A nanobody against the strands of a cupin domain

A cysteine, the only one in the chain, sits beside a pair of valines in a strand of the target, a cupin type-2 domain-containing protein. The binder is a nanobody of 124 residues, numbered sequentially rather than by an antibody convention. None of these designs has been made or tested; structures and outcomes alike are computed.

Target sequence: MAAQVFLKRGCVVASHRHESEQLTYILEGSLEFTLPSGKVRVGEGQVLVIPSNMEHGAMALEDTLDLDIFSPIREGWLTGQDHYLRRER

Starting nanobody: QVQLQESGGGLVQTGGSLRLSCKASGRTSSIRTMAWSRQAPGKQREFVASIWVGLGIAYYSGSVKGRFTVSRDNAKETVYLQMNDLKPEDSAVYYCAASKYLTAGLSAGEADYWGRGTQVTVSS

Predicted complex (target, then binder):
Amino acid sequence: MAAQVFLKRGCVVASHRHESEQLTYILEGSLEFTLPSGKVRVGEGQVLVIPSNMEHGAMALEDTLDLDIFSPIREGWLTGQDHYLRRER
Amino acid sequence: QVQLQESGGGLVQTGGSLRLSCKASGRTSSIRTMAWSRQAPGKQREFVASIWVGLGIAYYSGSVKGRFTVSRDNAKETVYLQMNDLKPEDSAVYYCAASKYLTAGLSAGEADYWGRGTQVTVSS
């Protein structure tokens, strides 16, 4: 599953975990991630890979556009019309 | 068509807590994000919190970080906003919103459906 997500500066992604491995690619701006290993800043053109079931949260250090890719897709995400959505850019 | 109905607003003292609920009905299978926004008199509507359907990833504005918690009943079409340590600045009409797309906030034009709002008043 892929999602293009806009976060206004100061927006917080609550700490959580999920079975899917996550790849986050920052298109514009920057996020500060909080991981078990500490805090990591991810800026424009950079990628962070979050392994399956690793606890993570984030904060937008500026207005940020990111691309998040989750693999494998859980069956609950496919309920309704959830496929890789082109309109989610 | 999706309809959103908020409840749980009211008057509370500074430092107090409230829990808002928003029930979605109708063609809810298309909803991917549910969220809360608020509007104080004379101010623009601002994003408060959102949560993704499925993964349950939650996003918060910086102004409510650590005090508010958004959650969704995984078996129901209901989203909640637990508001703790309330301040007079939190006084506003709180709106439930929903989007057909996965999104962190509800920037202008991102919500497909809006509720009628519920008033929260925090007294000093």

At the outset, the binder's Tyr59, in CDR2, rests on that cysteine, Cys11, and on target Leu7 and Val13. Its neighbours Ala58 and Tyr60 form backbone hydrogen bonds with target Ala14 and Val12, while binder Trp52, Leu55 and Ile57 gather around target Phe70. Each trial makes replacements in the binder and is compared with the reference, the best design so far.

The first trial changes Arg27 to Asn in CDR1 and Lys100 to Arg in CDR3, and the predicted effect on binding is an improvement. Neither position touches the target steadily before or after, and binder Ala104 loses its contact with target Leu7, so the contacts do not explain the gain. This variant becomes the reference.

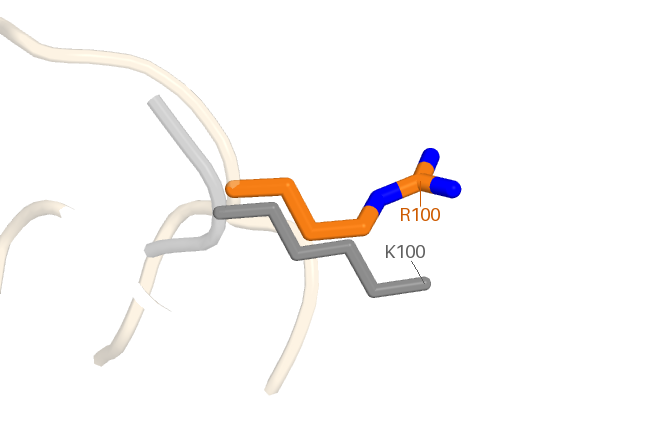
Lys100 to Arg, with no target residue near enough to draw; close-ups show old side chains in gray, new ones in orange and target residues in blue. The close-ups each come from a single predicted structure, whose polar contacts are dashed; the text counts only contacts that most of the models share.

Once Leu102 to Val, Thr103 to Arg and Leu106 to Trp are introduced in CDR3, the nanobody is expected to bind more tightly. Leu102 lay against target Met1 and Ala3; in a shifted pose, Val102 meets Val5 and forms a backbone hydrogen bond with Phe6. Arg103 also rests on Phe6, where threonine only grazed Val5, and Trp106 brushes Lys8. Binder Tyr101, Phe47 and Leu55 gain target Phe6, Cys11 and Met1, respectively, while Ile57 leaves Phe70. Valine favors extended backbone and may help the loop pair with the target's strand, though no replacement can be credited alone. All three are carried forward.

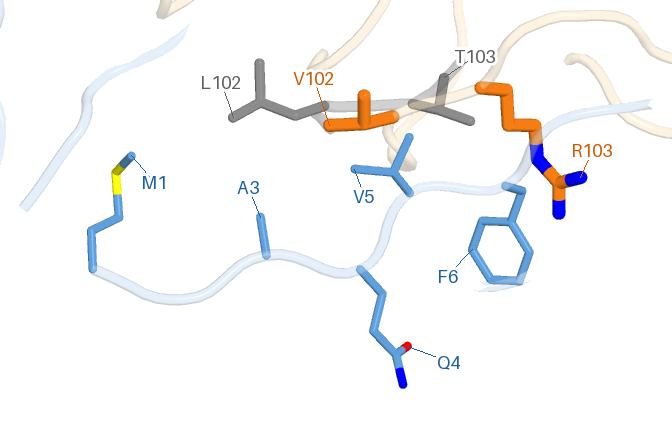
Leu102 to Val and Thr103 to Arg beside target Met1, Ala3, Val5 and Phe6.

Should Arg32 to Gly and Tyr59 to Arg be adopted, the target is predicted to be held far more weakly. No reliable pose emerges. In the reference, Arg32 of CDR1 only skims target Ala3, whereas Tyr59 covers Val5, Leu7 and Val13. A charge on this nonpolar patch is the likelier cause, and the pair is dropped.

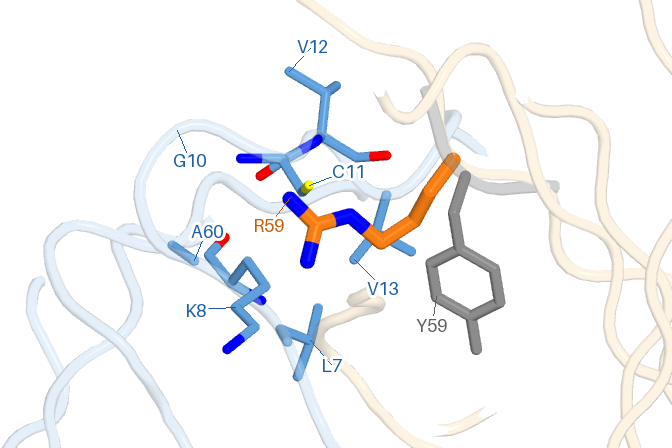
Tyr59 to Arg, laid onto the earlier pose, near target Leu7, Cys11 and Val13.

It would seem that Thr28 to Gln, Ile31 to Glu and Ile57 to Leu leave computed affinity lower. The two CDR1 positions stay clear of the target, and Leu57 touches target His16 as isoleucine did. The pose moves, however, parting binder Tyr101 from target Phe6 and breaking a salt bridge between binder Glu110 and target Lys8. Which replacement is responsible is unclear, and none is kept.

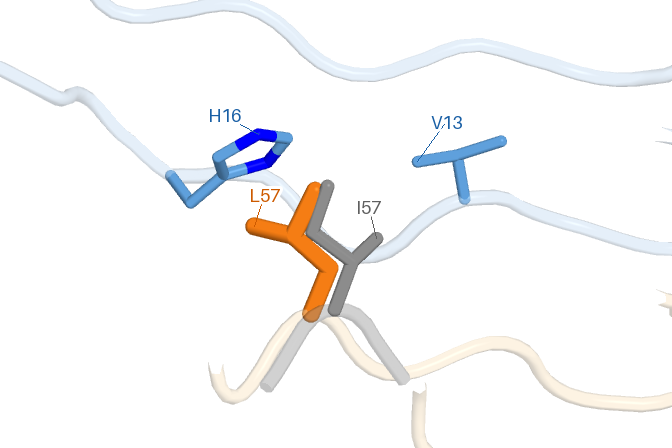
Ile57 to Leu with target Val13 and His16.

The variant with Arg32 to Gln and Trp106 to Asp is modelled as binding far more weakly than the reference. Gln32 gives up the faint contact with target Ala3, while Asp106 settles against Lys8. As the pose shifts, binder Val102 gains target Ala3 and Gly105 bonds to the backbone of Phe6, but Leu55, Tyr59 and Tyr101 lose target Met1, Leu7 and Phe6, respectively. The new contacts apparently cannot repay the lost nonpolar packing, and the reference stands.

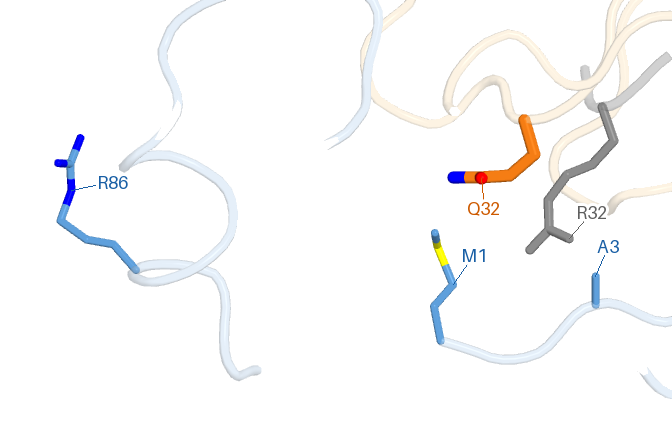
Arg32 to Gln with target Met1, Ala3 and Arg86.

Assessing Val53 to Ile with Ile57 to Tyr, both in CDR2, suggests much poorer predicted binding. The complex can no longer be modelled with confidence. Val53 had no steady contact, but Ile57 lay against target His16, where an aromatic ring may be too large. Both replacements are discarded.

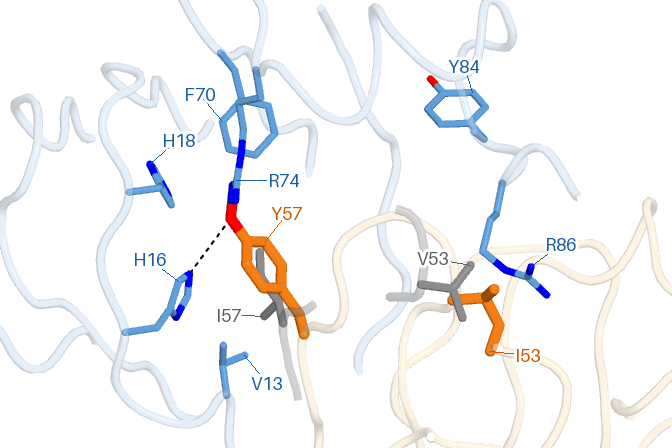
Ile57 to Tyr and Val53 to Ile with target Val13, His16, His18 and Phe70.

The computed effect of Ile31 to Phe and Gly54 to Ser is an improvement in binding. Position 31 remains out of contact, and Ser54 loses the glancing touch of glycine on target Trp77. Serine might restrain CDR2, but the contacts offer no explanation. The pair joins the reference.

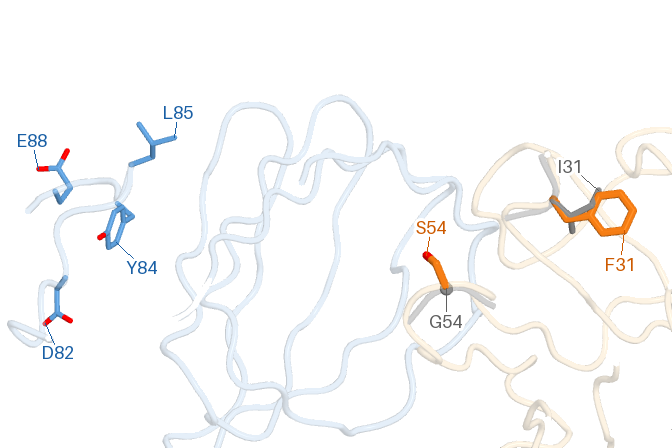
Gly54 to Ser and Ile31 to Phe with target Asp82, Tyr84, Leu85 and Glu88.

With Leu55 to Met, Tyr101 to Ile and Ala104 to Trp, the nanobody becomes a far weaker binder in the prediction. Its placement turns uncertain. In the reference, Leu55 touches target Met1 and Phe70, and Tyr101 touches Phe6. Ala104 forms backbone hydrogen bonds with target Phe6 and Lys8 while nestling against Leu7 and Cys11. So close an approach probably leaves no room for tryptophan. The set is rejected.

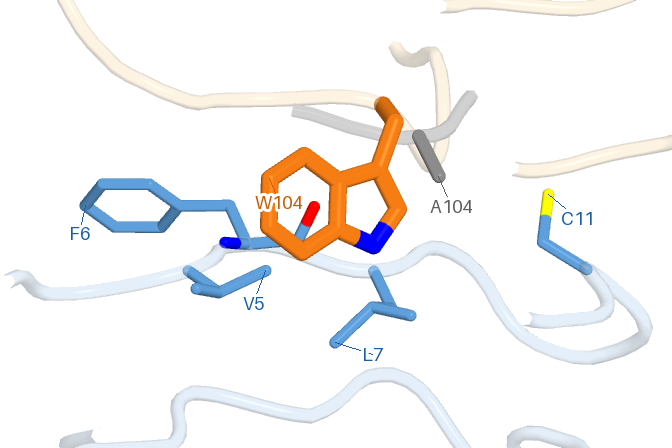
Ala104 to Trp, laid onto the earlier pose, among target Val5, Phe6, Leu7 and Cys11.

Should Arg100 to Lys and Ser107 to Thr be adopted in CDR3, the target is expected to be held about equally tightly. Position 100 stays off the target, Thr107 grazes Lys8 as serine did, and binder Tyr101 leaves target Phe6 at no evident cost. Restoring lysine hints that Arg100 matters little here. The reference is retained.

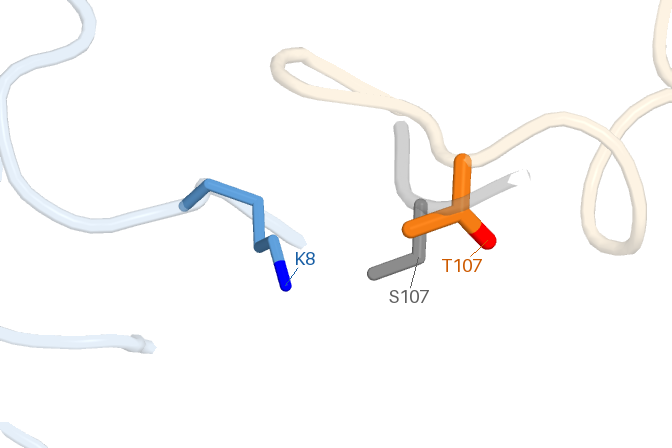
Ser107 to Thr beside target Lys8.

Leu55 to Ile and Gly105 to Asn appear to leave predicted affinity far lower. No convincing arrangement is found. Isoleucine branches nearer the backbone and may fit target Met1 and Phe70 less well than leucine. Gly105 passes close to target Lys8 and Cys11, where a side chain could crowd the strand or strain the loop. Either could be responsible, and neither is kept.

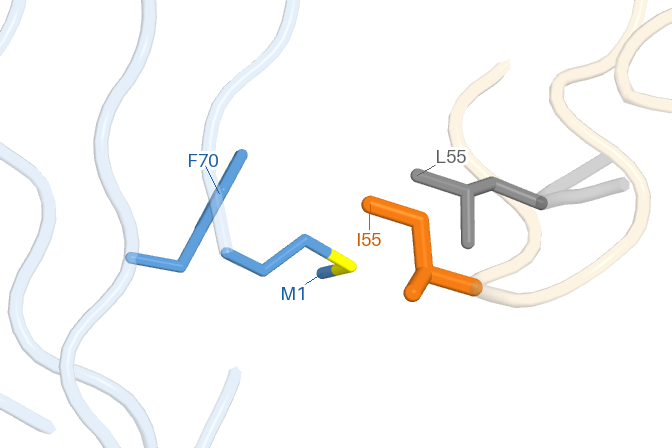
Leu55 to Ile with target Met1 and Phe70.

The variant with Ser30 to Phe and Ser107 to Thr is predicted to bind about as well as the reference. Position 30, in CDR1, finds no steady partner either way, and position 107 loses only a marginal touch on target Lys8. The reference remains.

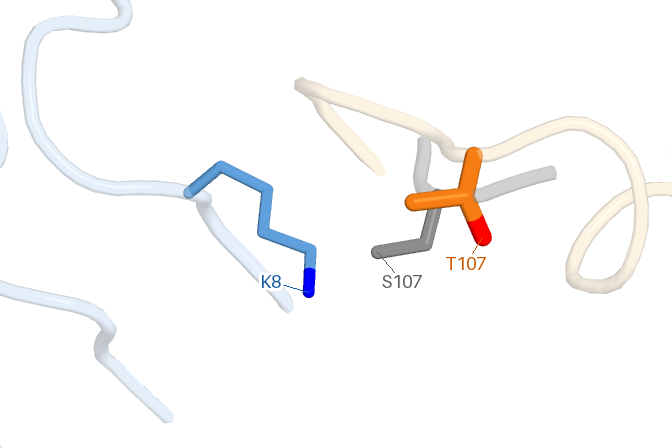
Ser107 to Thr near target Lys8.

Modelling Trp52 to Val with Ile57 to Tyr suggests far poorer binding. The nanobody has no dependable pose. Trp52 spans target Met1, Ala3, Val5 and Phe70, a surface valine is presumably too small to cover. Yet Tyr57, replacing the isoleucine on target His16, has accompanied such a loss before, so the cause stays ambiguous. Both are dropped.

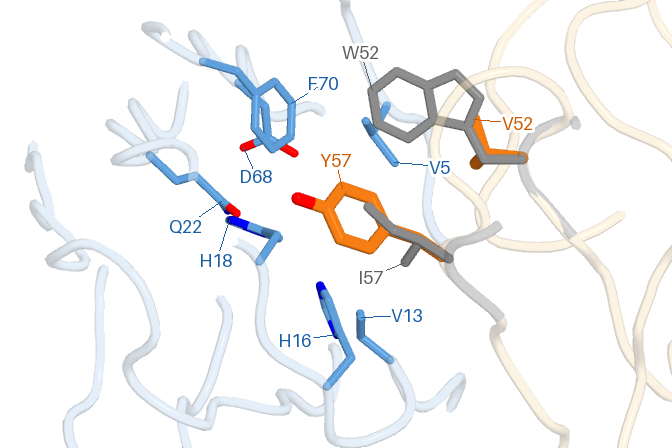
Ile57 to Tyr and Trp52 to Val, laid onto the earlier pose, near target Val5, His16 and Phe70.

The effect of Ala58 to Leu and Val102 to Trp is a large reduction in predicted binding. The model fails to settle on a complex. Both original residues bond to the target's backbone, Ala58 at Ala14 and Val102 at Phe6, and Val102 also touches Val5. Added bulk may keep the backbones apart, and the variant is set aside.

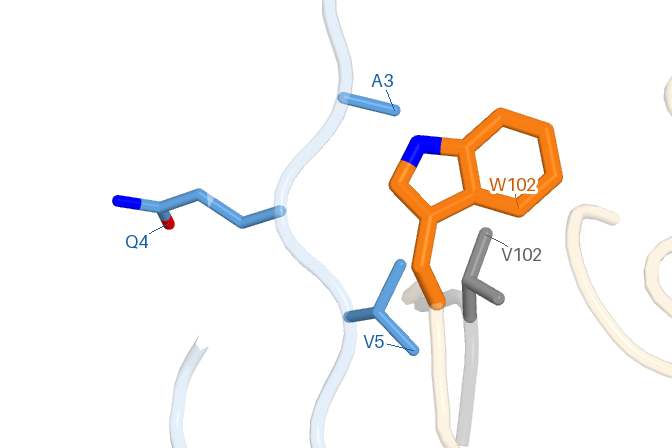
Val102 to Trp, laid onto the earlier pose, beside target Ala3, Gln4 and Val5.

Once Tyr59 to Arg and Tyr101 to Lys are introduced, the computed binding becomes much weaker. No trustworthy pose remains. Charged groups replace the rings that lay on target Val5, Leu7 and Val13 and on Phe6. Arg59 has now lost the pose with different companions, strengthening the inference that its patch disfavors charge. The reference is unchanged.

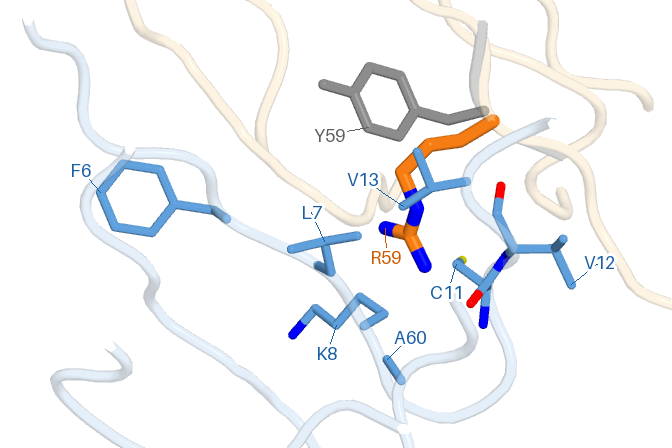
Tyr59 to Arg, laid onto the earlier pose, facing target Leu7, Cys11 and Val13.

Should Tyr59 to Asn and Tyr101 to Leu be adopted, the target is predicted to be held far more loosely. Leu101 preserves the contact with target Phe6, but Asn59 reaches only Val13, abandoning Val5 and Leu7. Binder Leu55 and Ala104 also lose target Met1 and Cys11. A short polar side chain seems as poor a substitute for Tyr59 as a charged one, and the pair is not kept.

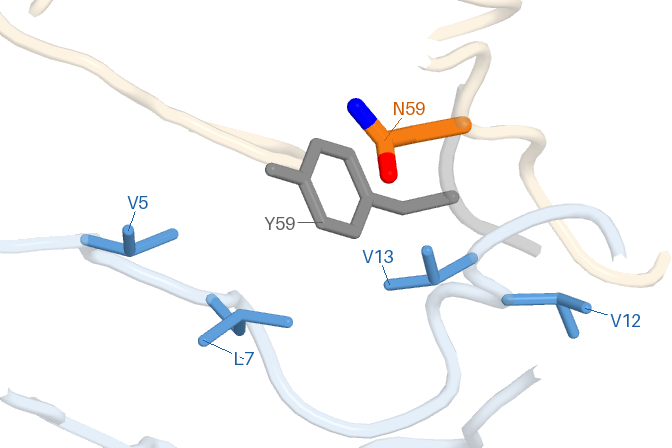
Tyr59 to Asn with target Val5, Leu7, Val12 and Val13.

It would seem that Ser30 to Phe, Val53 to Thr and Ser107 to Thr leave expected affinity about where it was. None of the new side chains meets the target steadily, and only serine's light touch on Lys8 disappears. The reference stays.

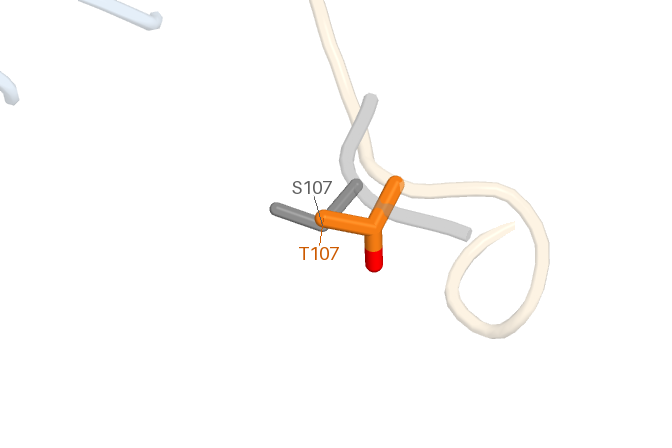
Ser107 to Thr, with the old binder laid onto the new pose and no target residue close enough to draw.

The variant with Tyr101 to Ser and Ser107 to Thr is computed to bind more tightly than the reference. Ser101 relinquishes target Phe6, and Thr107 still skims Lys8, so the contacts do not account for the gain. Because the earlier variants with Thr107 were neutral, Ser101 is the likelier contributor, though it is never tried alone. Both are kept.

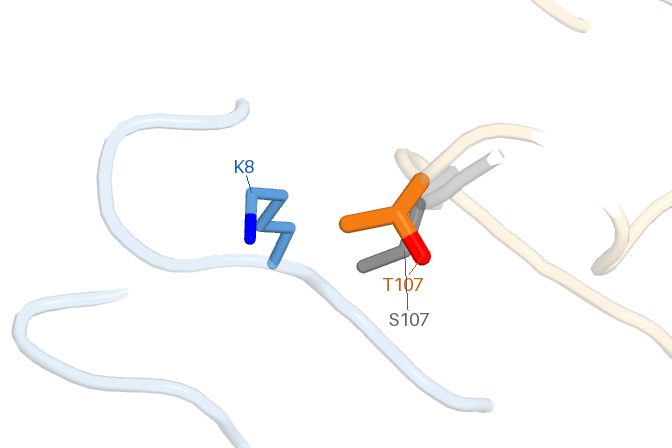
Ser107 to Thr next to target Lys8.

This variant is the best overall, with a confidently modelled interface and far better predicted binding than the starting nanobody. It carries Asn27, Phe31, Ser54, Arg100, Ser101, Val102, Arg103, Trp106 and Thr107.

Final nanobody: QVQLQESGGGLVQTGGSLRLSCKASGNTSSFRTMAWSRQAPGKQREFVASIWVSLGIAYYSGSVKGRFTVSRDNAKETVYLQMNDLKPEDSAVYYCAASRSVRAGWTAGEADYWGRGTQVTVSS

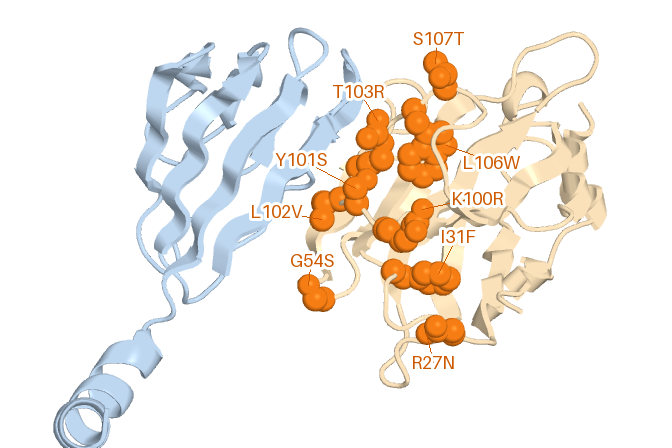
The final complex, with the target pale blue, the binder pale orange and side chains that differ from the start as orange spheres.

Against this target, the predictions favor backbone pairing around a nonpolar core. Binder Ala58 and Tyr60 bond to target Ala14 and Val12, while Val102 and Ala104 bond to Phe6 and, for Ala104, Lys8. Compact side chains are favored at binder positions 58, 102 and 104, with glycine at 105. Broad aromatic rings suit positions 52 and 59, covering target Val5, Phe70, Leu7 and Val13, and aliphatic Leu55 and Ile57 adjoin them at Phe70 and His16. Binder Phe47, Lys65 and Arg103 add packing on target Cys11, Val12 and Phe6, and position 101 needs no ring. Although every replacement was judged in combination, the predictions argue against charged or small polar groups at 59, shrinking Trp52, tyrosine at 57, and bulk where the backbones meet.